A binder for this site on a chalcone isomerase-like protein from Polynucleobacter faces two kinds of chemistry side by side. Phenylalanines and isoleucines offer a greasy surface, while the neighboring loops are rich in charged side chains, most of them positive. Covering the first means shutting water out, yet the charges need either water or a partner.

The target sequence was: MRKVFIRYCIILLIFSISWDRPLLANPIEPTHITELHLPNFSHSGHGTFTKFGFEIYQAHFYVDEVKAVKKYAIILNYSRKIEKEALLKATIEQLERLGYSSKKTDEWKNQLEKIYPNINKGDHLTAIFNPANGTTFVYGDKIIGNINNPEFAEAFFGIWLSPKTSAPELRSKLLVNNCPPLIFQTQACQ

The starting design, a helical minibinder of 63 residues, was: MSESEEERRERFFAPLLDLLRMMSDPDDVAEITGAYAPYASPRSLAQMLEYLAEARAKKARDA

The two are predicted to dock like this:
């Protein structure tokens, strides 16, 4: 052999490990939504949420200020068809995982039940926090509801932005270009 | 030490079954079922196939 076979096997291993993976289309920002609902916001980052290796949605995070975030928004572009009952159940489970009491999550469940839509593949669901009027929900380009409660906003956005998020890789991708809101920081952001 | 292999397998598949319950499109349910069926217990596999049948039936009614 034996040198020739060994070198050939190493070369084949290098090819099988190569980084020439197929180019994936980068998630495109939904400008039809951002131009209408997020004027003067900056894109903070984007990422994909997967479970068991299956893509559920792509997420985009937006902020009004780079260092002193006051307003922020998340846009979810769903890759799966999900009925509103399942979307609601998944949301409440994440809030319970973050440590919110069943009394609070039951109250928020009742409010979200009146807001959440059925999701088709390719649909956008947007949540926009403004301290002056709370959390506004947008489906596609249409406003579909509002929950004016600062603790709800902390809880809901905490699903993605809390240091205790179930998806820390997604959190880091959402925060690439900006500091997180102060309530979600683990250390000083400069 | 006291957890059986069947109990351990069921503990793994409980969150997978929750993912399947979230999916409304039978093509998505079939994709997930196909990926994980070889590792499922008979009980978990039966549940996955039940959800697939339910998703297909709902799609047929809504078409």
């Amino acid at each position: 052999m034996r040198k020739v076979f060994i070198r050939y096997c190493i070369i084949l291993l290098i090819f099988s490990i190569s980084w020439d993976r197929p180019l994936l289309a980068n998630p495109i920002e939904p400008t039809h939504i951002t131009e209408l609902h997020l004027p003067n916001f900056s894109h903070s980052g984007h990422g994909t949420f997967t479970k068991f290796g299956f893509e559920i949605y792509q997420a985009h995070f937006y902020v009004d200020e780079v260092k002193a975030v006051k307003k922020y928004a998340i846009i979810l572009n769903y890759s799966r068809k999900i009925e509103k009952e399942a979307l609601l159940k998944a949301t409440i489970e994440q809030l319970e995982r973050l440590g919110y009491s069943s009394k609070k999550t039951d109250e928020w469940k009742n409010q979200l039940e009146k807001i959440y839509p059925n999701i088709n593949k390719g649909d956008h669901l947007t949540a926009i926090f403004n301290p002056a009027n709370g959390t506004t929900f947008v489906y596609g380009d249409k406003i579909i509801g509002n929950i004016n409660n600062p603790e709800f906003a902390e809880a809901f956005f905490g699903i993605w932005l809390s240091p205790k998020t179930s998806a820390p890789e997604l959190r880091s991708k959402l925060l690439v270009n900006n500091c997180p809101p102060l309530i979600f920081q683990t250390q000083a952001c400069q | 030490m006291s957890e059986s292999e069947e109990e351990r397998r069921e503990r793994f598949f409980a969150p997978l079954l929750d993912l399947l319950r979230m999916m409304s499109d039978p093509d998505d349910v079939a994709e997930i079922t196909g990926a994980y069926a070889p590792y499922a217990s008979p009980r978990s596999l039966a549940q996955m196939l039940e959800y697939l049948a339910e998703a297909r039936a709902k799609k047929a009614r809504d078409a």

Nothing here was measured; every structure and outcome is a computed prediction. A script chose the substitutions, and each mutant was made from, and compared with, the best design so far, called the working design.

The first mutant carried D25N, in the loop after the binder's first helix, where the aspartate formed a salt bridge with target K121. Introduced into this binder, it was a predicted setback. The asparagine only grazed target K81, and binder D28 also lost its bridge to K121, while binder M22 left target I56. Asparagine is about the size of aspartate, so the missing charge was the likely cause.

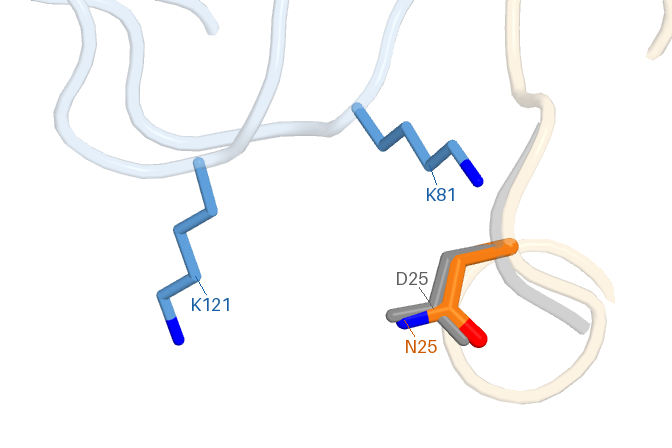
D25N near target K81 and K121, with the old side chain in gray, the new one in orange and target residues in blue. Here and below, any dashes link polar atoms that lie close in one sampled model; some don't hold up in repeat predictions, and the text doesn't count them.

A53D placed an acid in the third helix, where the alanine had no lasting contact with the target. Its computed effect on binding was essentially null. The aspartate found no partner either, and the substitution was not kept.

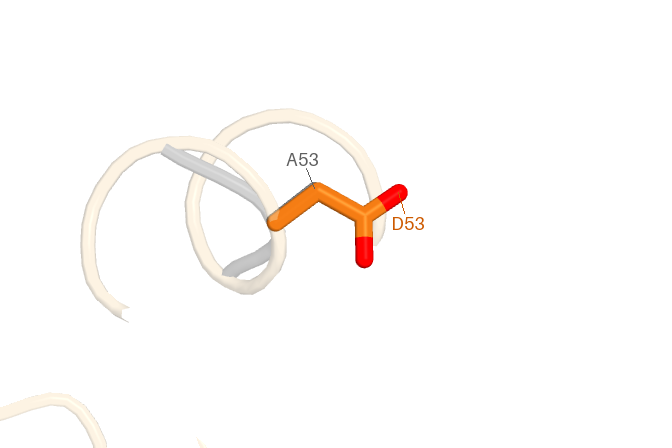
A53D, with no target residue close enough to be drawn.

E31Y replaced a second-helix glutamate that lay against target F54 and paired with target R80. It made for a far worse binder in the prediction. The mutant could not be placed reliably on the target, so its contacts are unknown. A ring might seem a good neighbor for F54, but losing the charge opposite R80 while adding bulk probably outweighed any benefit.

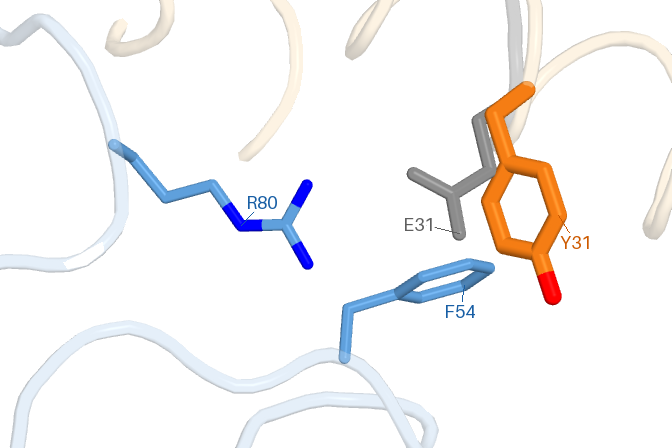
E31Y laid onto the earlier design's pose, beside target F54 and R80.

A55V enlarged a third-helix alanine that made no regular contact with the target. In the modelled complex, this mutant bound more favorably, and it became the working design. The valine did not engage the target either, and binder M22 and K58 lost their respective contacts with target A86 and E83. The contacts do not explain the gain.

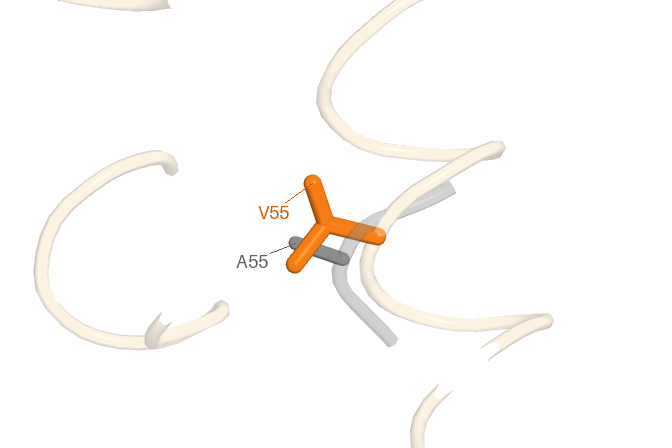
A55V, with no target residue within drawing range.

A53D was then tried alongside V55, with the alanine still lacking a stable target contact. With the aspartate installed, the design was expected to be an equivalent binder. The new side chain formed no persistent interaction, and alanine stayed.

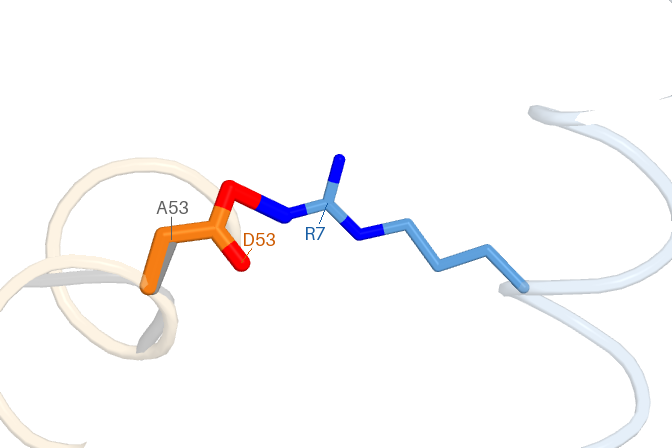
A53D near target R7, with the old binder laid onto the new pose.

L19F changed a first-helix leucine that rested on target K51 and F52. Were the binder to take it on, the prediction said, binding would improve. The phenylalanine kept those neighbors and also reached target F54 and I56. Elsewhere, binder A35 settled against F54 and binder P15 eased away from F52. The larger, flat ring probably covered more of the hydrophobic patch than leucine could, and it joined V55 in the working design.

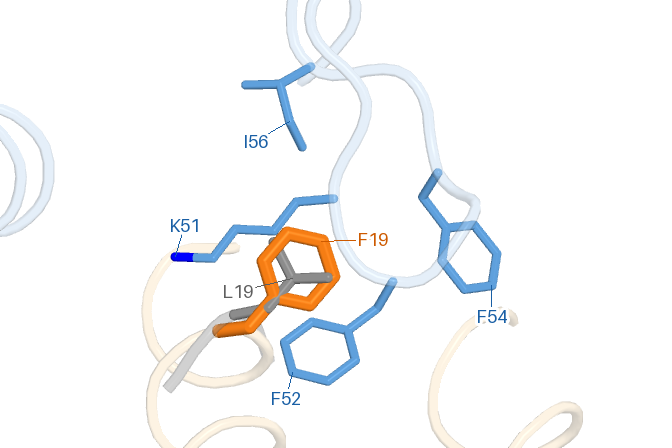
L19F among target K51, F52, F54 and I56.

D25I put a branched hydrocarbon in place of the loop aspartate that paired with target K121. This was a large setback for predicted binding, and no trustworthy arrangement of the complex emerged. Both replacements for D25 had removed its charge. Isoleucine may have fared worse than asparagine because it also gave up hydrogen bonding and crowded the loop.

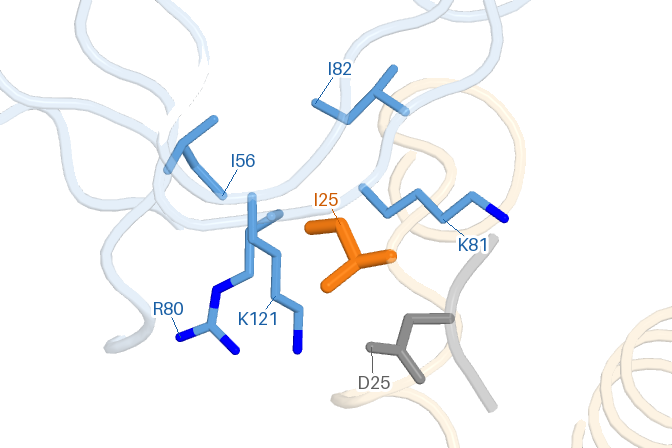
D25I laid onto the earlier design's pose, near target R80, K81, I82 and K121.

A53D came up again, now in the design containing F19, where the alanine still had no target partner. The predicted effect was once more negligible. The aspartate stayed out of the interface, which likely explains the indifference, and it was left behind.

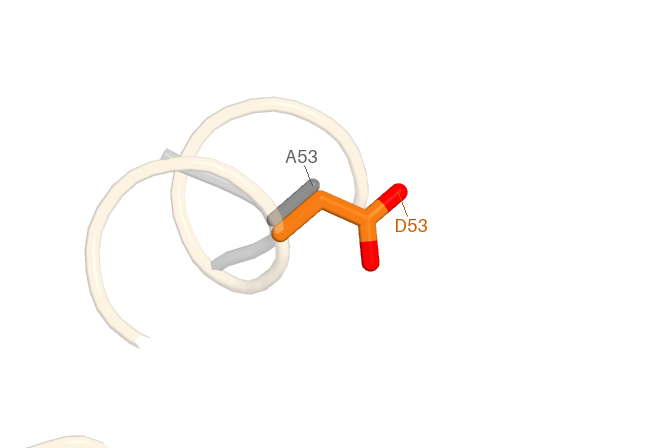
A53D, with no target residue near enough to show.

S24D altered a loop serine that hydrogen-bonded to the backbone of target K81 and touched target E83. Against the target, it made for a binder of about the same predicted strength. The aspartate kept the bond between the backbones, lay against target K81, I82 and E83, and added a salt bridge to K81. Binder K58 also regained its bridge to E83. However, the new acid sat close to the negative charge of E83, and that repulsion may have cancelled the gains. Serine remained.

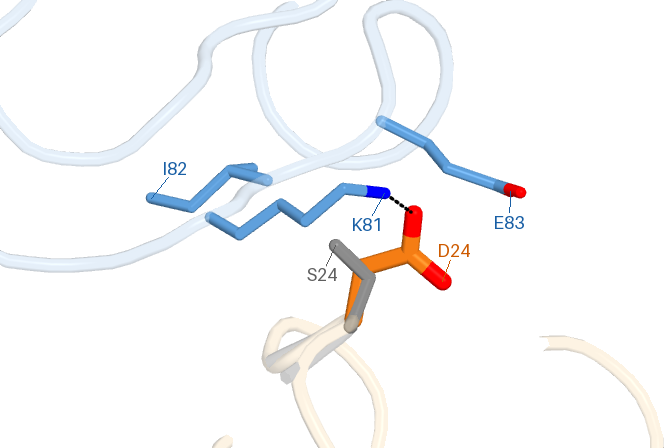
S24D beside target K81, I82 and E83, with the old binder laid onto the new pose.

S4T added a methyl group near the binder's N-terminus, at a serine with no sustained target contact. As modelled, the mutant bound about as favorably as the working design. Threonine was equally uninvolved in the interface and was not adopted.

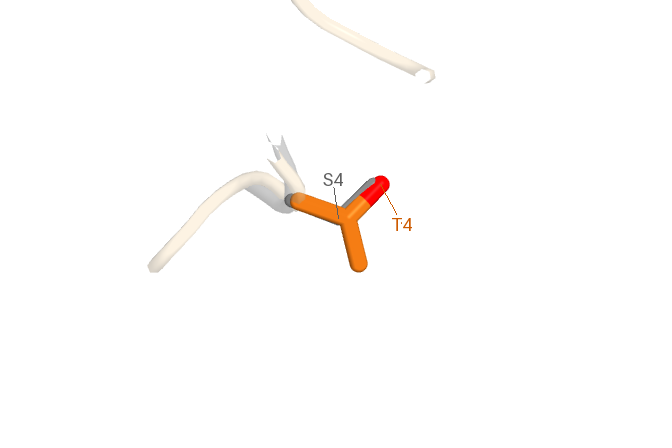
S4T, with no target residue close enough to appear.

D28W swapped out a second-helix aspartate that formed salt bridges with target R80 and K121. With tryptophan installed, the design was predicted to be a far inferior binder. The ring still leaned on R80, but the bridges were gone. Binder M23 also lost touch with R80, and binder S24 traded its bonds to the backbone of target K81 for one to target E83. A bulky neutral residue apparently left the positive charges less well matched and disturbed the adjacent loop.

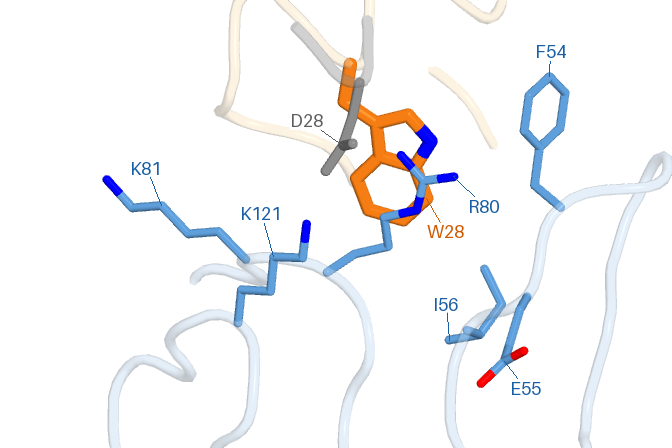
D28W surrounded by target residues including F54, R80, K81 and K121.

F19H changed the ring that spanned target K51, F52, F54 and I56. Taking it on would mean a large loss of binding, according to the prediction. Histidine no longer reached F54, although it kept the other neighbors. Its smaller, more polar ring was probably a poor match for such a greasy surface.

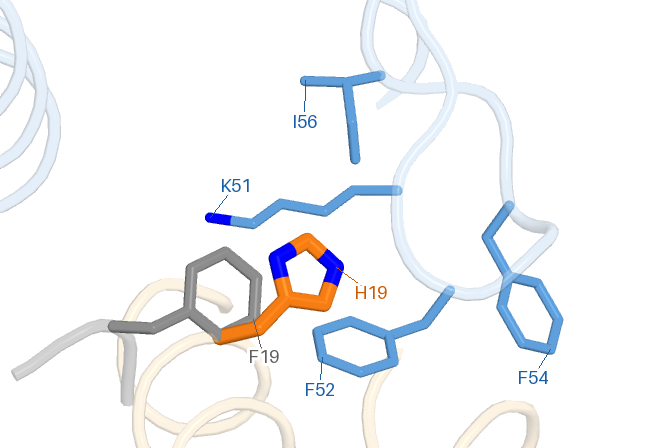
F19H against target K51, F52, F54 and I56.

F19Y added a hydroxyl to that same phenylalanine on the hydrophobic patch. Introduced into the working design, it was a severe predicted setback. Tyrosine made a hydrogen bond to the backbone of target K51, and binder S24 gained one to target E83, but the ring lost target F54 while retaining K51, F52 and I56. Accommodating the hydroxyl may have shifted the ring. Leucine, histidine and tyrosine all missed F54, which suggests that reaching it was part of phenylalanine's advantage.

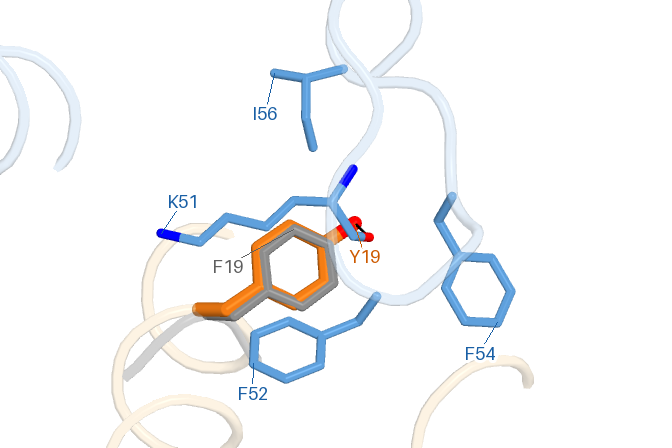
F19Y with target K51, F52, F54 and I56, the old binder laid onto the new pose.

M23F replaced a loop methionine that lay along target R80. The computed effect on binding was close to nil. Phenylalanine held on to R80 and added target I56, while binder S24 exchanged its bonds to the backbone of target K81 for one to target E83. The extra packing may have merely offset the changes in the loop, and methionine was retained.

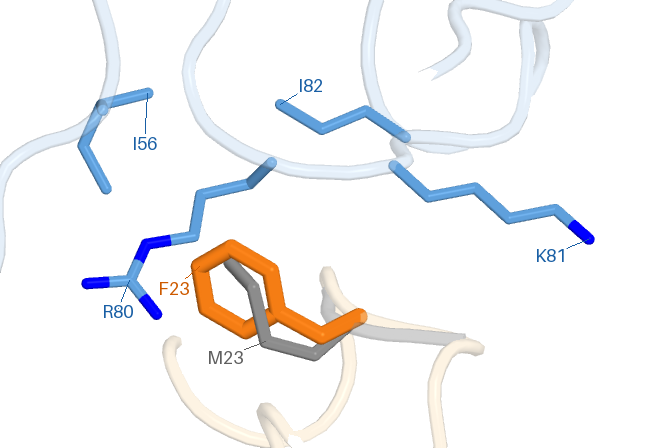
M23F near target I56, R80, K81 and I82, with the old binder laid onto the new pose.

P15A removed a first-helix proline that by now only brushed target F52. It made for a better predicted binder and was carried into the working design. Alanine touched F52 just as lightly, so the contacts offer no explanation. Proline lacks the backbone hydrogen that helices use for bonding, whereas alanine favors helices, so the substitution may have steadied the segment carrying binder F12, L16 and F19.

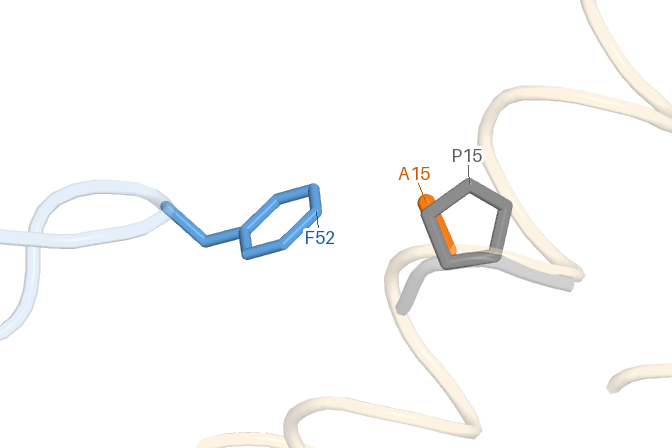
P15A next to target F52.

L16Y changed the next residue along, a leucine resting on target F52. In the computed complex, the mutant bound about as well as the working design. Tyrosine reached both F52 and target F54, but binder Y36 lost its packing on those rings and its hydrogen bond to the F52 backbone. One tyrosine seems to have displaced the other for no net gain, so leucine stayed.

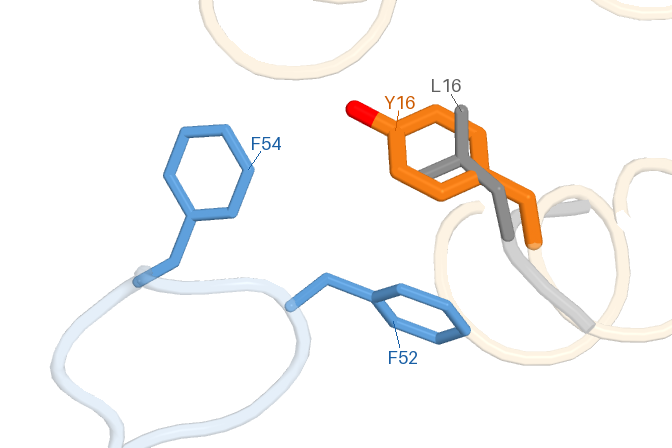
L16Y beside target F52 and F54.

Y36I replaced that second-helix tyrosine, which touched target F52 and F54 and bonded to the F52 backbone. With isoleucine in place, the design was expected to be an inferior binder. The new residue made no lasting target contact. It was probably too short to reach the rings, and it had no hydroxyl to offer the backbone.

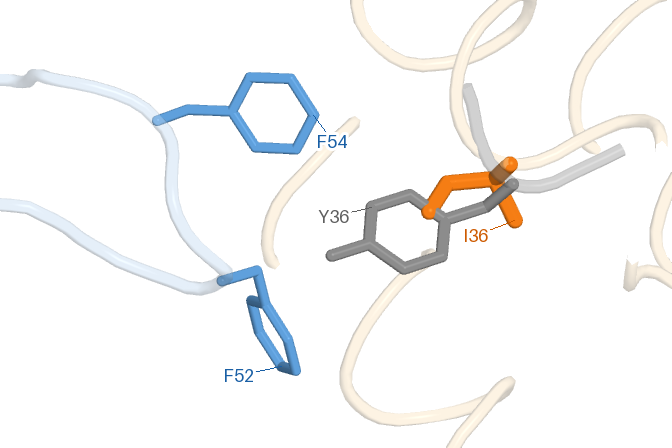
Y36I near target F52 and F54.

D28E lengthened by one carbon the acid that paired with target R80 and K121. Were the binder to adopt it, the predicted result would be weaker binding. Glutamate kept the bridge to R80 but not to K121. Binder D25 also stopped packing against K121, and binder S24 lost its bonds to the backbone of target K81. Keeping the charge was less damaging than introducing tryptophan, but aspartate's shorter reach appeared to matter too.

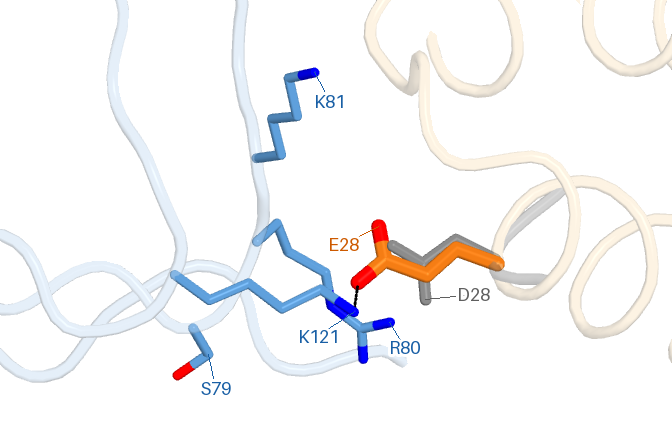
D28E among target S79, R80, K81 and K121, with the old binder laid onto the new pose.

The best design overall combined A55V, L19F and P15A. It had a confidently modelled interface and was predicted to bind far better than the starting design.

Its sequence was: MSESEEERRERFFAALLDFLRMMSDPDDVAEITGAYAPYASPRSLAQMLEYLAEVRAKKARDA

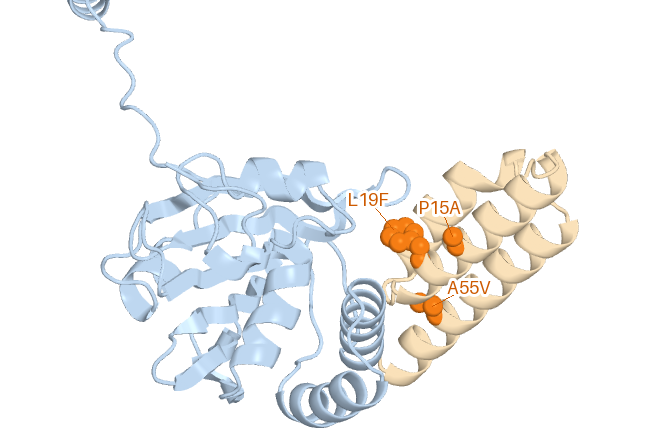
The whole final complex, with the target in pale blue, the binder in pale orange and the side chains that differ from the start as orange spheres.

For the target's hydrophobic patch, the predictions favor a phenylalanine at binder position 19, spanning target K51, F52, F54 and I56. Around it, binder F12 and L16 cover F52, binder I32 and A35 cover F54, and a tyrosine at position 36 touches both rings while bonding to the F52 backbone. Alanine at 15 and valine at 55 are also favored, possibly through effects on the binder's own fold.

For the charged loops, the predictions favor well-placed acids on the binder: aspartate at 25 for target K121, aspartate at 28 for target R80 and K121, and glutamate at 31 for R80. Beside them, binder M23 rests on R80 and binder S24 bonds to the backbone of target K81, though each tolerated the substitution tried. The changes to avoid are neutralizing those acids, lengthening the one at 28, putting a more polar ring at 19 and replacing the tyrosine at 36 with a shorter aliphatic residue. Extra contacts offered little predicted benefit when they displaced existing ones or brought like charges together.